# Designing an antibody Fv against TusB

A histidine on a β-strand marks this site on TusB, a sulfurtransferase complex subunit from Gammaproteobacteria. Beside it lies a small nonpolar patch, and beyond that a helix bearing a glutamate.

Target sequence: MTTLYLLNRRHTAGQLTDLLAAGDTVVLCGDAVQCWQQHWPRQVSVHVLSEDALARNLTAPATQAGIDYPELVQLCGSHARVIAW

Starting Fv: VH: DVQLQESGPSLVKPSQTLSLTCSVTGDSITKYEWSWIRKFPGNRLEYMGYVDDDGDTFYNPSLKSRISITRDTSKNQYYLDLNSVTTEDTATYYCANLSKGYWGQGTLVTVSA VL: DIVLTQSPATLSVTPGNSVSLSCRASQSIIDYLHWYQQKSHESPRLLIKFAFIKRSGIPSRFSGSGSGTDFTLSINSVETEDFGMYFCQQSFDSLSTFGGGTKLEIK

A model of the two together, with the target as the first chain:
């Protein structure tokens, strides 16, 4: 079972990493886009909402891992469940 | 709505510098990363490098000593200079924004004596 | 460098049949794999980003799957406009790389 986690708070990112399994996805939203460079497990995909990253002048993550809202909907549909973290 | 257009010479002599311009309309080059990619005869694609929103660059290590990517934000253009070319640099050159899927039409540059 | 190996090099298909194109990475790239179509004398056209996400305007017969090192582009009921070159591209590393391509041609 694959889970997509929507993370919108920076300071809870470390607790999430202990729950992640292979095939899980983390989508960084809001202020959590600043966690892009932290140590995420290698088998977990990490993406950012491009709009949120660009609003915070974080062009590199917006370019390298950015998705827009319609694309997030597609990504959610490819996971067994979605959890707002 | 966003267009990228390569311009520059189609023929360059060995040992000279290949210089190309990418003109961007419909979006600002001060956002995202803007890349150069080339396609060799035989359909092999090679990523050359980018210039980002801050004007910082990344270059393919295989080209590092010969490549320069610069920009002029007032013209909304960015540039490729490839020094000391050989016939092995003959390729179709594209400017692109890979994250948005924007590509120019491509321009064939032939390096020949 | 992360090497992307595409197979087969050429795939002959009768319109109406379905095909799968393979891209294999020399190391895990998670889902940072993108698919392009390039027809003769045209620019590459982005079809699928991040292994699964279909670009707006791409027909429903195209889909992507895979993660890690093994990725597949599937075309359900190939149409005549689908013939051309298909490339995969990885963005996991700052040095992006492309596969050697698969030519999709009419049988």
């Amino acid at each position: 079972m694959t889970t997509l986690y929507l993370l919108n708070r920076r300071h809870t990112a470390g607790q999430l990493t202990d729950l992640l399994a292979a095939g899980d996805t983390v989508v960084l939203c809001g202020d959590a886009v600043q966690c892009w460079q932290q140590h995420w497990p290698r088998q977990v995909s990490v993406h950012v909402l491009s709009e949120d990253a660009l609003a915070r002048n974080l062009t590199a993550p917006a370019t390298q891992a950015g998705i827009d809202y319609p694309e997030l909907v597609q990504l959610c549909g490819s996971h067994a469940r979605v959890i707002a973290w | 709505d966003v267009q990228l257009q390569e311009s520059g010479p189609s023929l360059v002599k060995p040992s000279q510098t290949l210089s190309l311009t990418c003109s961007v309309t419909g979006d600002s080059i001060t956002k995202y990363e803007w890349s150069w990619i080339r396609k060799f005869p035989g359909n092999r694609l090679e990523y050359m490098g980018y210039v980002d929103d801050d004007g910082d660059t990344f270059y393919n290590p295989s080209l590092k000593s010969r490549i320069s990517i610069t920009r002029d934000t007032s013209k909304n253009q960015y540039y490729l200079d490839l020094n000391s070319v050989t016939t092995e640099d003959t390729a179709t050159y594209y400017c692109a924004n890979l994250s948005k899927g924007y590509w120019g039409q491509g321009t064939l540059v032939t390096v020949s004596a | 460098d992360i090497v992307l190996t595409q197979s087969p090099a050429t795939l002959s298909v009768t319109p109406g049949n379905s095909v799968s194109l393979s891209c294999r990475a020399s190391q895990s790239i998670i889902d940072y794999l993108h698919w392009y179509q390039q027809k003769s004398h045209e620019s590459p056209r982005l079809l699928i980003k991040f292994a699964f996400i279909k670009r707006s305007g791409i027909p429903s017969r195209f889909s992507g799957s895979g993660s890690g090192t093994d990725f597949t582009l599937s075309i359900n009921s190939v149409e005549t406009e689908d013939f051309g070159m298909y490339f995969c591209q990885q963005s996991f590393d700052s040095l992006s790389t492309f596969g050697g391509g698969t030519k999709l041609e009419i049988k």

All structures and outcomes here come from a structural model and, though plausible, have not been checked by experiment. Numbering runs sequentially along each chain, following no antibody scheme. Binder residues are always labelled heavy or light; all others belong to the target. The starting Fv is our first lead.

## Step 1: light F50K

Light Phe50, in CDR-L2, rests against His47, Ala65 and Ile67. With lysine there, predicted binding is much weaker. The model cannot place this variant reliably, but a flexible, charged side chain probably suits the largely nonpolar patch poorly.

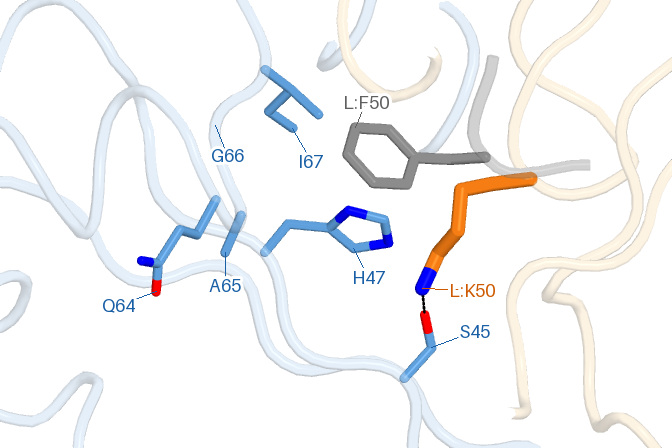
Light F50K, with the old side chain gray, the new one orange, and target residues including His47, Ala65 and Ile67 blue. These views use one predicted model apiece and draw its polar contacts as dashes; only those that persist from model to model count as bonds in the text.

## Step 2: light K49R

Light Lys49, a framework residue, forms a salt bridge with Glu71. Arginine leaves predicted binding about the same, so lysine stays. Arginine keeps the bridge and adds a hydrogen bond to the Gly66 backbone, suggesting that the shared positive charge is what counts.

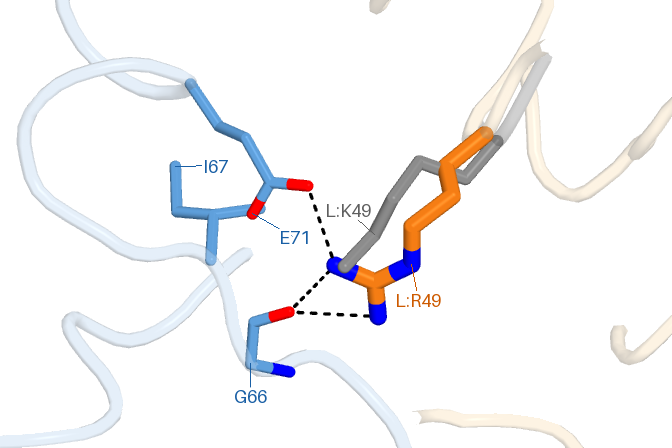
Light K49R beside Gly66, Ile67 and Glu71.

## Step 3: heavy E33D and light D31N

Heavy Glu33 (CDR-H1) touches Thr63, while light Asp31 (CDR-L1) hydrogen-bonds to Ser45 and His47. Shortening the first and neutralizing the second is predicted to diminish binding. No dependable pose emerges, and either lost reach or lost charge could be responsible.

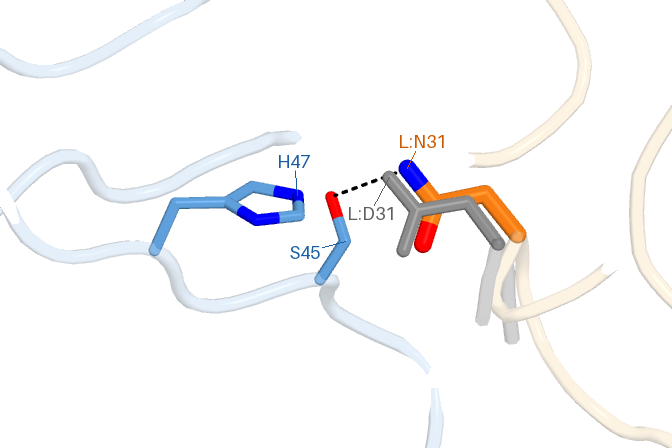
Light D31N with Ser45 and His47.

## Step 4: light I30L

Light Ile30, in CDR-L1, lies against Val44 and Ser45. Its replacement by leucine is predicted to boost binding greatly, and this design becomes the current lead.

Light Leu30 keeps both contacts and also reaches Gln43. Light Asp31 now bonds to Ser45 through its backbone and leans on His47, light Ile53 gains Gln74, and heavy Tyr32 leaves target Leu54. Leucine branches farther from the backbone than isoleucine, which may let the loop settle more closely along the target.

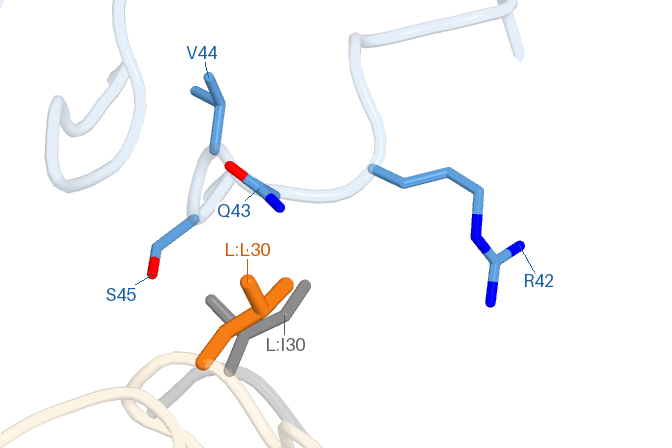
Light I30L alongside Gln43, Val44 and Ser45.

## Step 5: heavy Y32F and light L30I

Heavy Tyr32 (CDR-H1), which only grazes Thr63, loses its hydroxyl, and light Leu30, spanning Gln43 to Ser45, reverts to isoleucine. Predicted binding is much weaker than for the current lead. Heavy Phe32 meets target Leu54, but light Ile30 holds only Ser45. Given step 4, the reversion is the likelier cause.

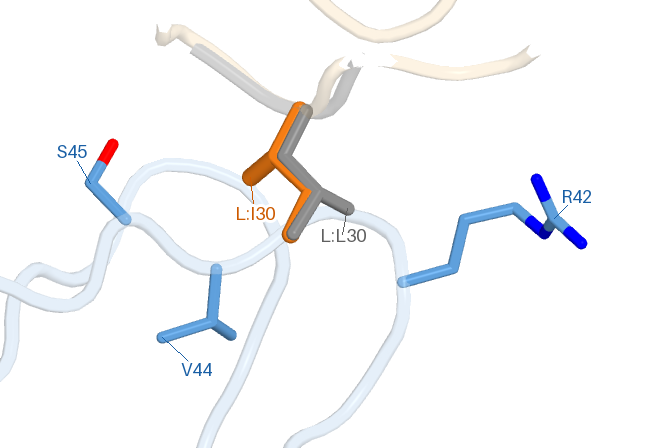
Light L30I near Val44 and Ser45, with the old binder superimposed on the new pose.

## Step 6: light I53M

Light Ile53, in CDR-L2, sits against Glu71 and Gln74 on the helix. Methionine is predicted to diminish binding sharply. It touches Ile67, Glu71 and Leu75 but leaves Gln74, and CDR-L1 loses contacts with Ser45 and His47. The longer side chain may push the light chain out of position.

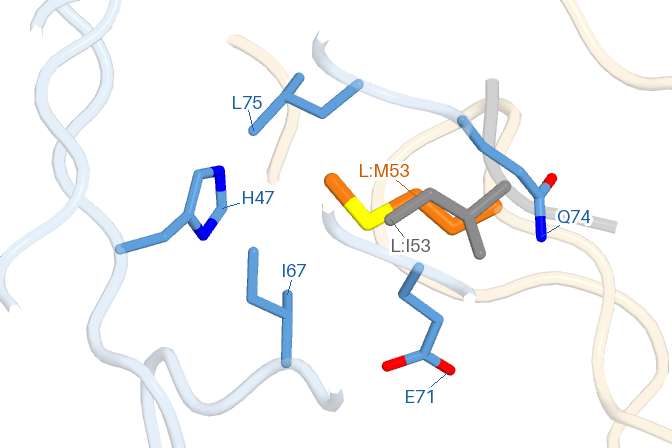
Light I53M among Ile67, Glu71, Gln74 and Leu75.

## Step 7: light K49H

Histidine replaces light Lys49, the salt-bridge partner of Glu71. Predicted binding is weaker. Light His49 hydrogen-bonds to Glu71, light Arg55 takes up a salt bridge to it, and light Ile53 loses Gln74. Histidine is mostly uncharged at neutral pH, so this position appears to prefer a full positive charge.

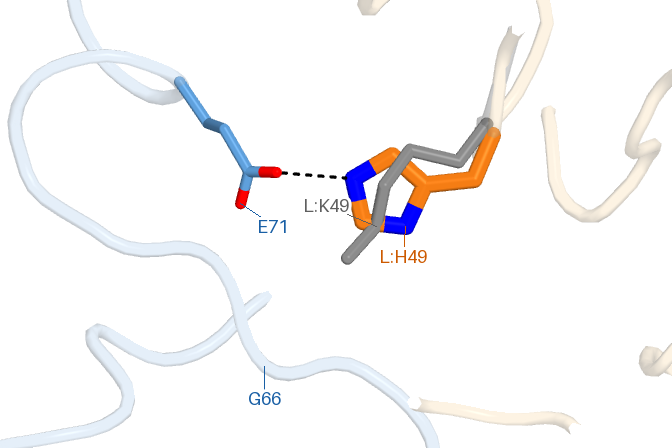
Light K49H with Gly66 and Glu71.

## Step 8: light D31T and F52W

Light Asp31 bonds to Ser45 and His47, and light Phe52 (CDR-L2) touches Ser78. Threonine and tryptophan in their places make predicted binding much weaker. Light Thr31 bonds only to Ser45, light Trp52 spreads over Leu75, Ser78 and His79, and light Leu30 slips off Val44 and Ser45. The lost His47 bond, the added bulk or both may be to blame.

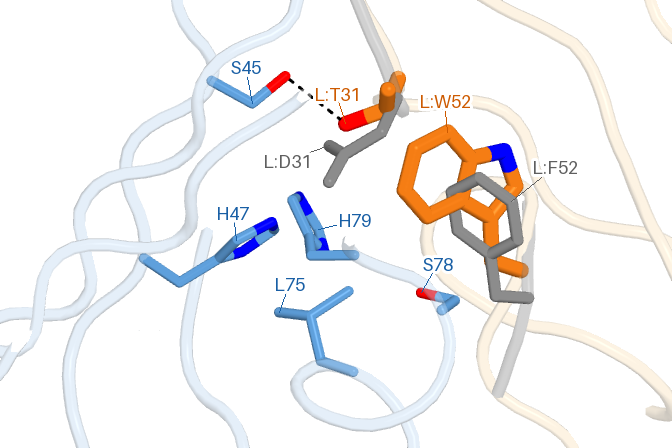
Light D31T and F52W with Ser45, His47, Leu75, Ser78 and His79.

## Step 9: light L30V and F50A

Two side chains shrink: light Leu30, on Gln43 to Ser45, and light Phe50, on His47, Ala65 and Ile67. The pair is predicted to diminish binding greatly. Light Val30 reaches only Ser45, and light Ala50 just brushes His47. Lost nonpolar packing is the likely cost, though we cannot divide it between the replacements.

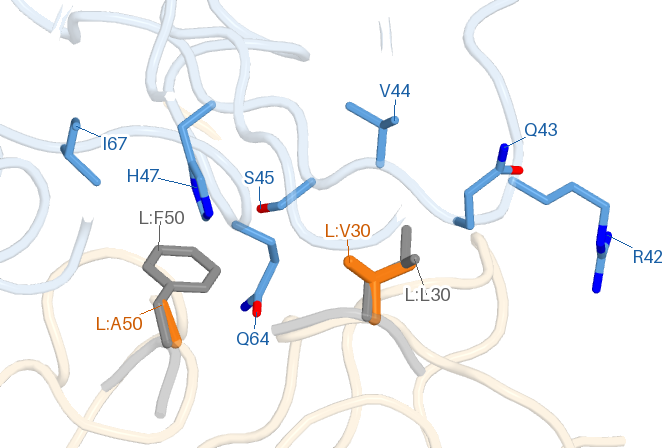
Light L30V and F50A near Gln43, Val44, Ser45, His47 and Ile67.

## Step 10: light D31S and F52L

Serine replaces light Asp31, the partner of Ser45 and His47, while leucine replaces light Phe52 at Ser78. The result is weaker predicted binding. Light Ser31 bonds to Ser45 alone, light Leu52 moves to Leu75, and light Leu30 loses Val44 and Ser45. As in step 8, the missing His47 bond is a suspect, but neither replacement is tested alone.

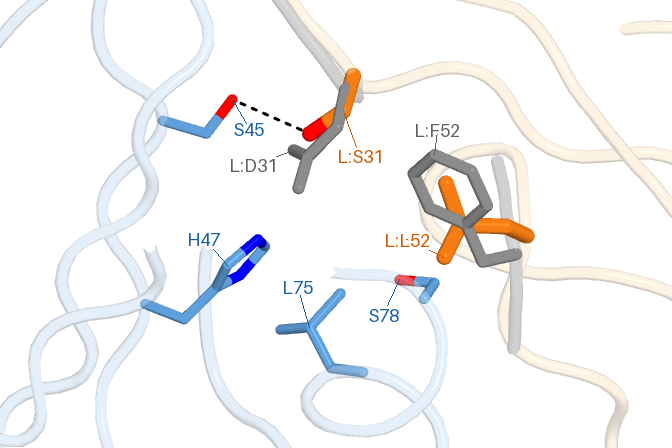
Light D31S and F52L with Ser45, His47, Leu75 and Ser78.

## Step 11: light I53L

Light Ile53, against Glu71 and Gln74, becomes its isomer leucine. This replacement is predicted to diminish binding. Light Leu53 trades Glu71 for Leu75, and CDR-L1 loosens at Val44 and Ser45. Since the volume is unchanged, isoleucine's shape probably fits the helix surface better.

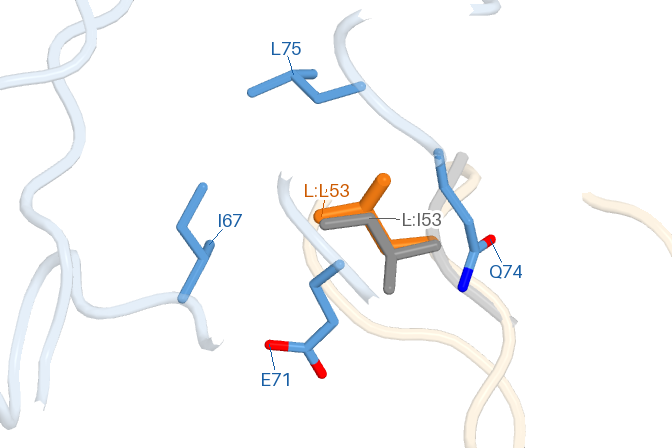
Light I53L beside Glu71, Gln74 and Leu75.

## Step 12: light Y32W

Light Tyr32, in CDR-L1, hydrogen-bonds to the Val46 backbone and rests on His47. Predicted binding is weaker with tryptophan. The new ring contacts Trp36, Gln64 and Ala65 instead, and its loop neighbours lose contacts with Val44 and Ser45. The larger surface apparently cannot make up for a well-placed bond to the strand.

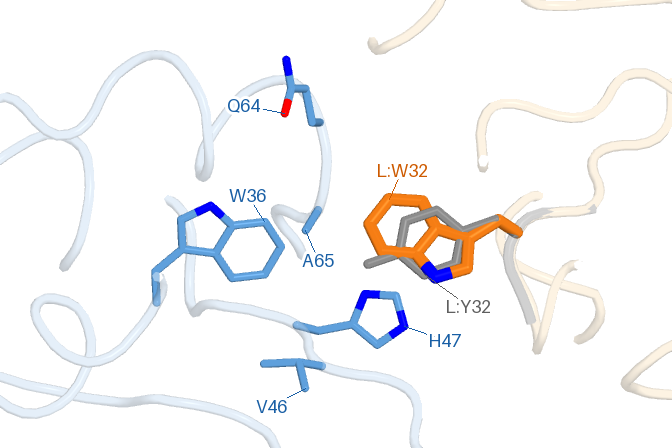
Light Y32W among Trp36, Val46, His47, Gln64 and Ala65.

## Step 13: heavy S99T

Heavy Ser99, in CDR-H3, touches Thr63. Threonine makes little difference to predicted binding, and serine is retained. Heavy Thr99 keeps the contact and adds a hydrogen bond to the Thr63 backbone, perhaps gaining no more than it gives up in bonds to water.

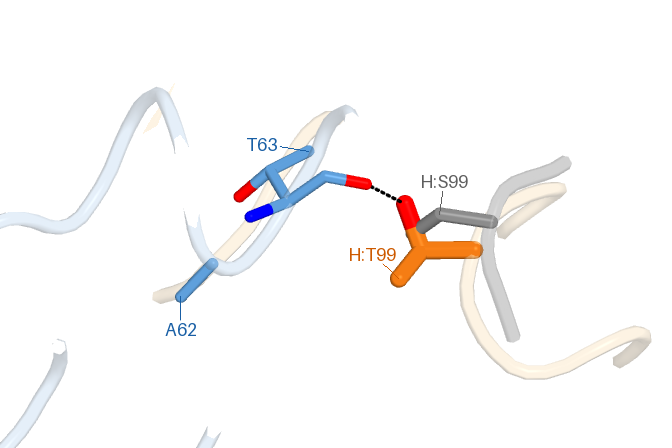
Heavy S99T next to Ala62 and Thr63.

## Step 14: light Y32F and I53A

Light Tyr32, bonded to Val46, loses its hydroxyl, and light Ile53, on Glu71 and Gln74, is cut back to alanine. Together they make predicted binding much weaker. Light Phe32 touches His47 and Ala65 without the Val46 bond, light Ala53 keeps only Glu71, and light Leu30 leaves Val44 and Ser45. Either replacement could plausibly loosen the fit.

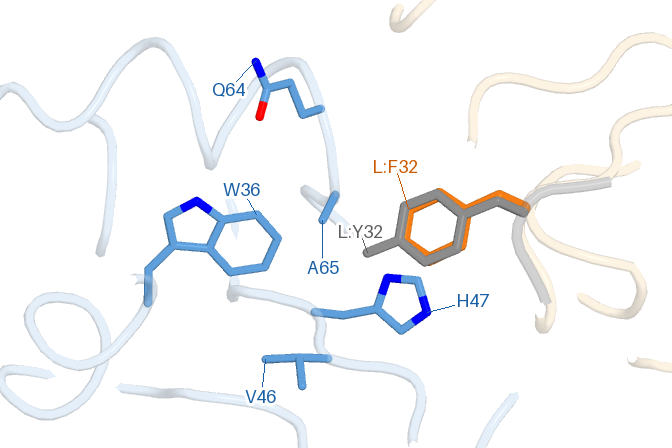
Light Y32F near Val46, His47 and Ala65.

## Step 15: heavy Y32T

Heavy Tyr32, in glancing contact with Thr63, becomes threonine. Predicted binding is essentially unchanged, and the current lead stands. Heavy Thr32 only skims Thr59 and Thr63, so the aromatic ring probably contributes little here.

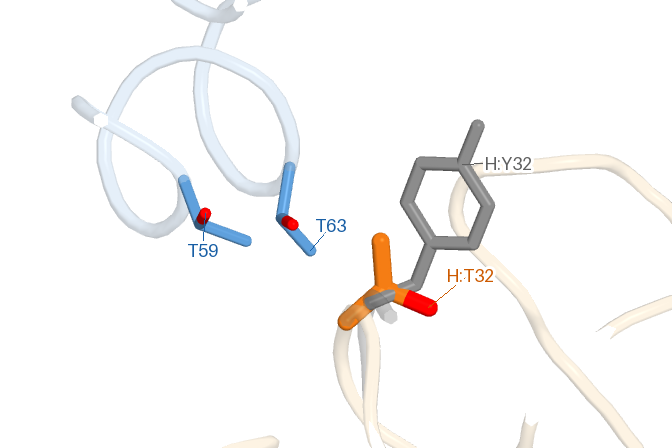
Heavy Y32T with Thr59 and Thr63.

## Step 16: light F52V and K54L

In CDR-L2, light Phe52 touches Ser78 and light Lys54 bonds through its backbone to Gln74. Replacing them with valine and leucine is predicted to boost binding, and both are carried forward. Light Val52 still touches Ser78, and light Leu54 keeps the backbone bond. These contacts do not explain the gain, and neither replacement can be credited alone.

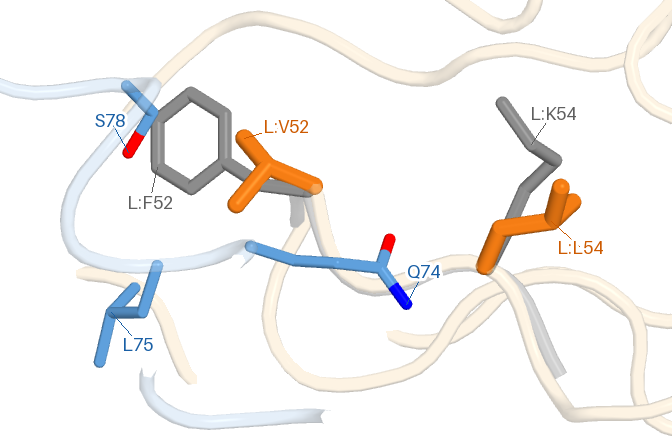
Light F52V and K54L beside Gln74, Leu75 and Ser78.

## The resulting design

The best design carries light I30L, F52V and K54L, with the heavy chain unchanged. Its predicted binding is much stronger than the starting Fv's, and its interface is modelled with confidence.

Final Fv: VH: DVQLQESGPSLVKPSQTLSLTCSVTGDSITKYEWSWIRKFPGNRLEYMGYVDDDGDTFYNPSLKSRISITRDTSKNQYYLDLNSVTTEDTATYYCANLSKGYWGQGTLVTVSA VL: DIVLTQSPATLSVTPGNSVSLSCRASQSILDYLHWYQQKSHESPRLLIKFAVILRSGIPSRFSGSGSGTDFTLSINSVETEDFGMYFCQQSFDSLSTFGGGTKLEIK

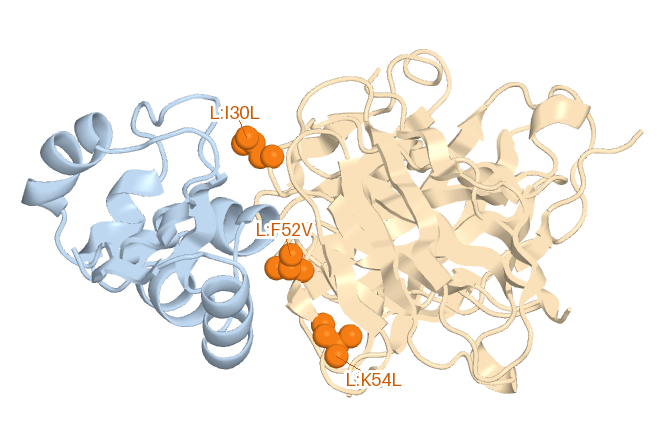
The final complex, with the target pale blue, the binder pale orange and side chains that differ from the start as orange spheres.

## What TusB wants from a binder

The predictions favor an interface carried mainly by the light chain. Along the strand and its preceding loop, they favor light Leu30 against Gln43 and Val44, light Asp31 bonded to His47, and light Tyr32 bonded to the Val46 backbone. Leucine gives the clearest single gain, while the case for aspartate rests on paired replacements.

The patch formed by His47, Ala65 and Ile67 suits the aromatic ring of light Phe50. At the helix, the model prefers lysine or arginine at light 49 to pair with Glu71, and isoleucine at light 53 against Glu71 and Gln74. Light Val52 and light Leu54 are favored as a pair. Heavy Glu33, heavy Asp53 and heavy Ser99 add contacts around Thr59, Thr63 and Gln64, and threonine is tolerated at heavy 32 or 99.

The predictions argue against β-branched residues at light 30, tryptophan at light 32, histidine at light 49, removing the ring at light 50, and reshaping light 53. A new contact is not enough in itself: several replacements gain one while loosening CDR-L1, and their predicted binding is weaker.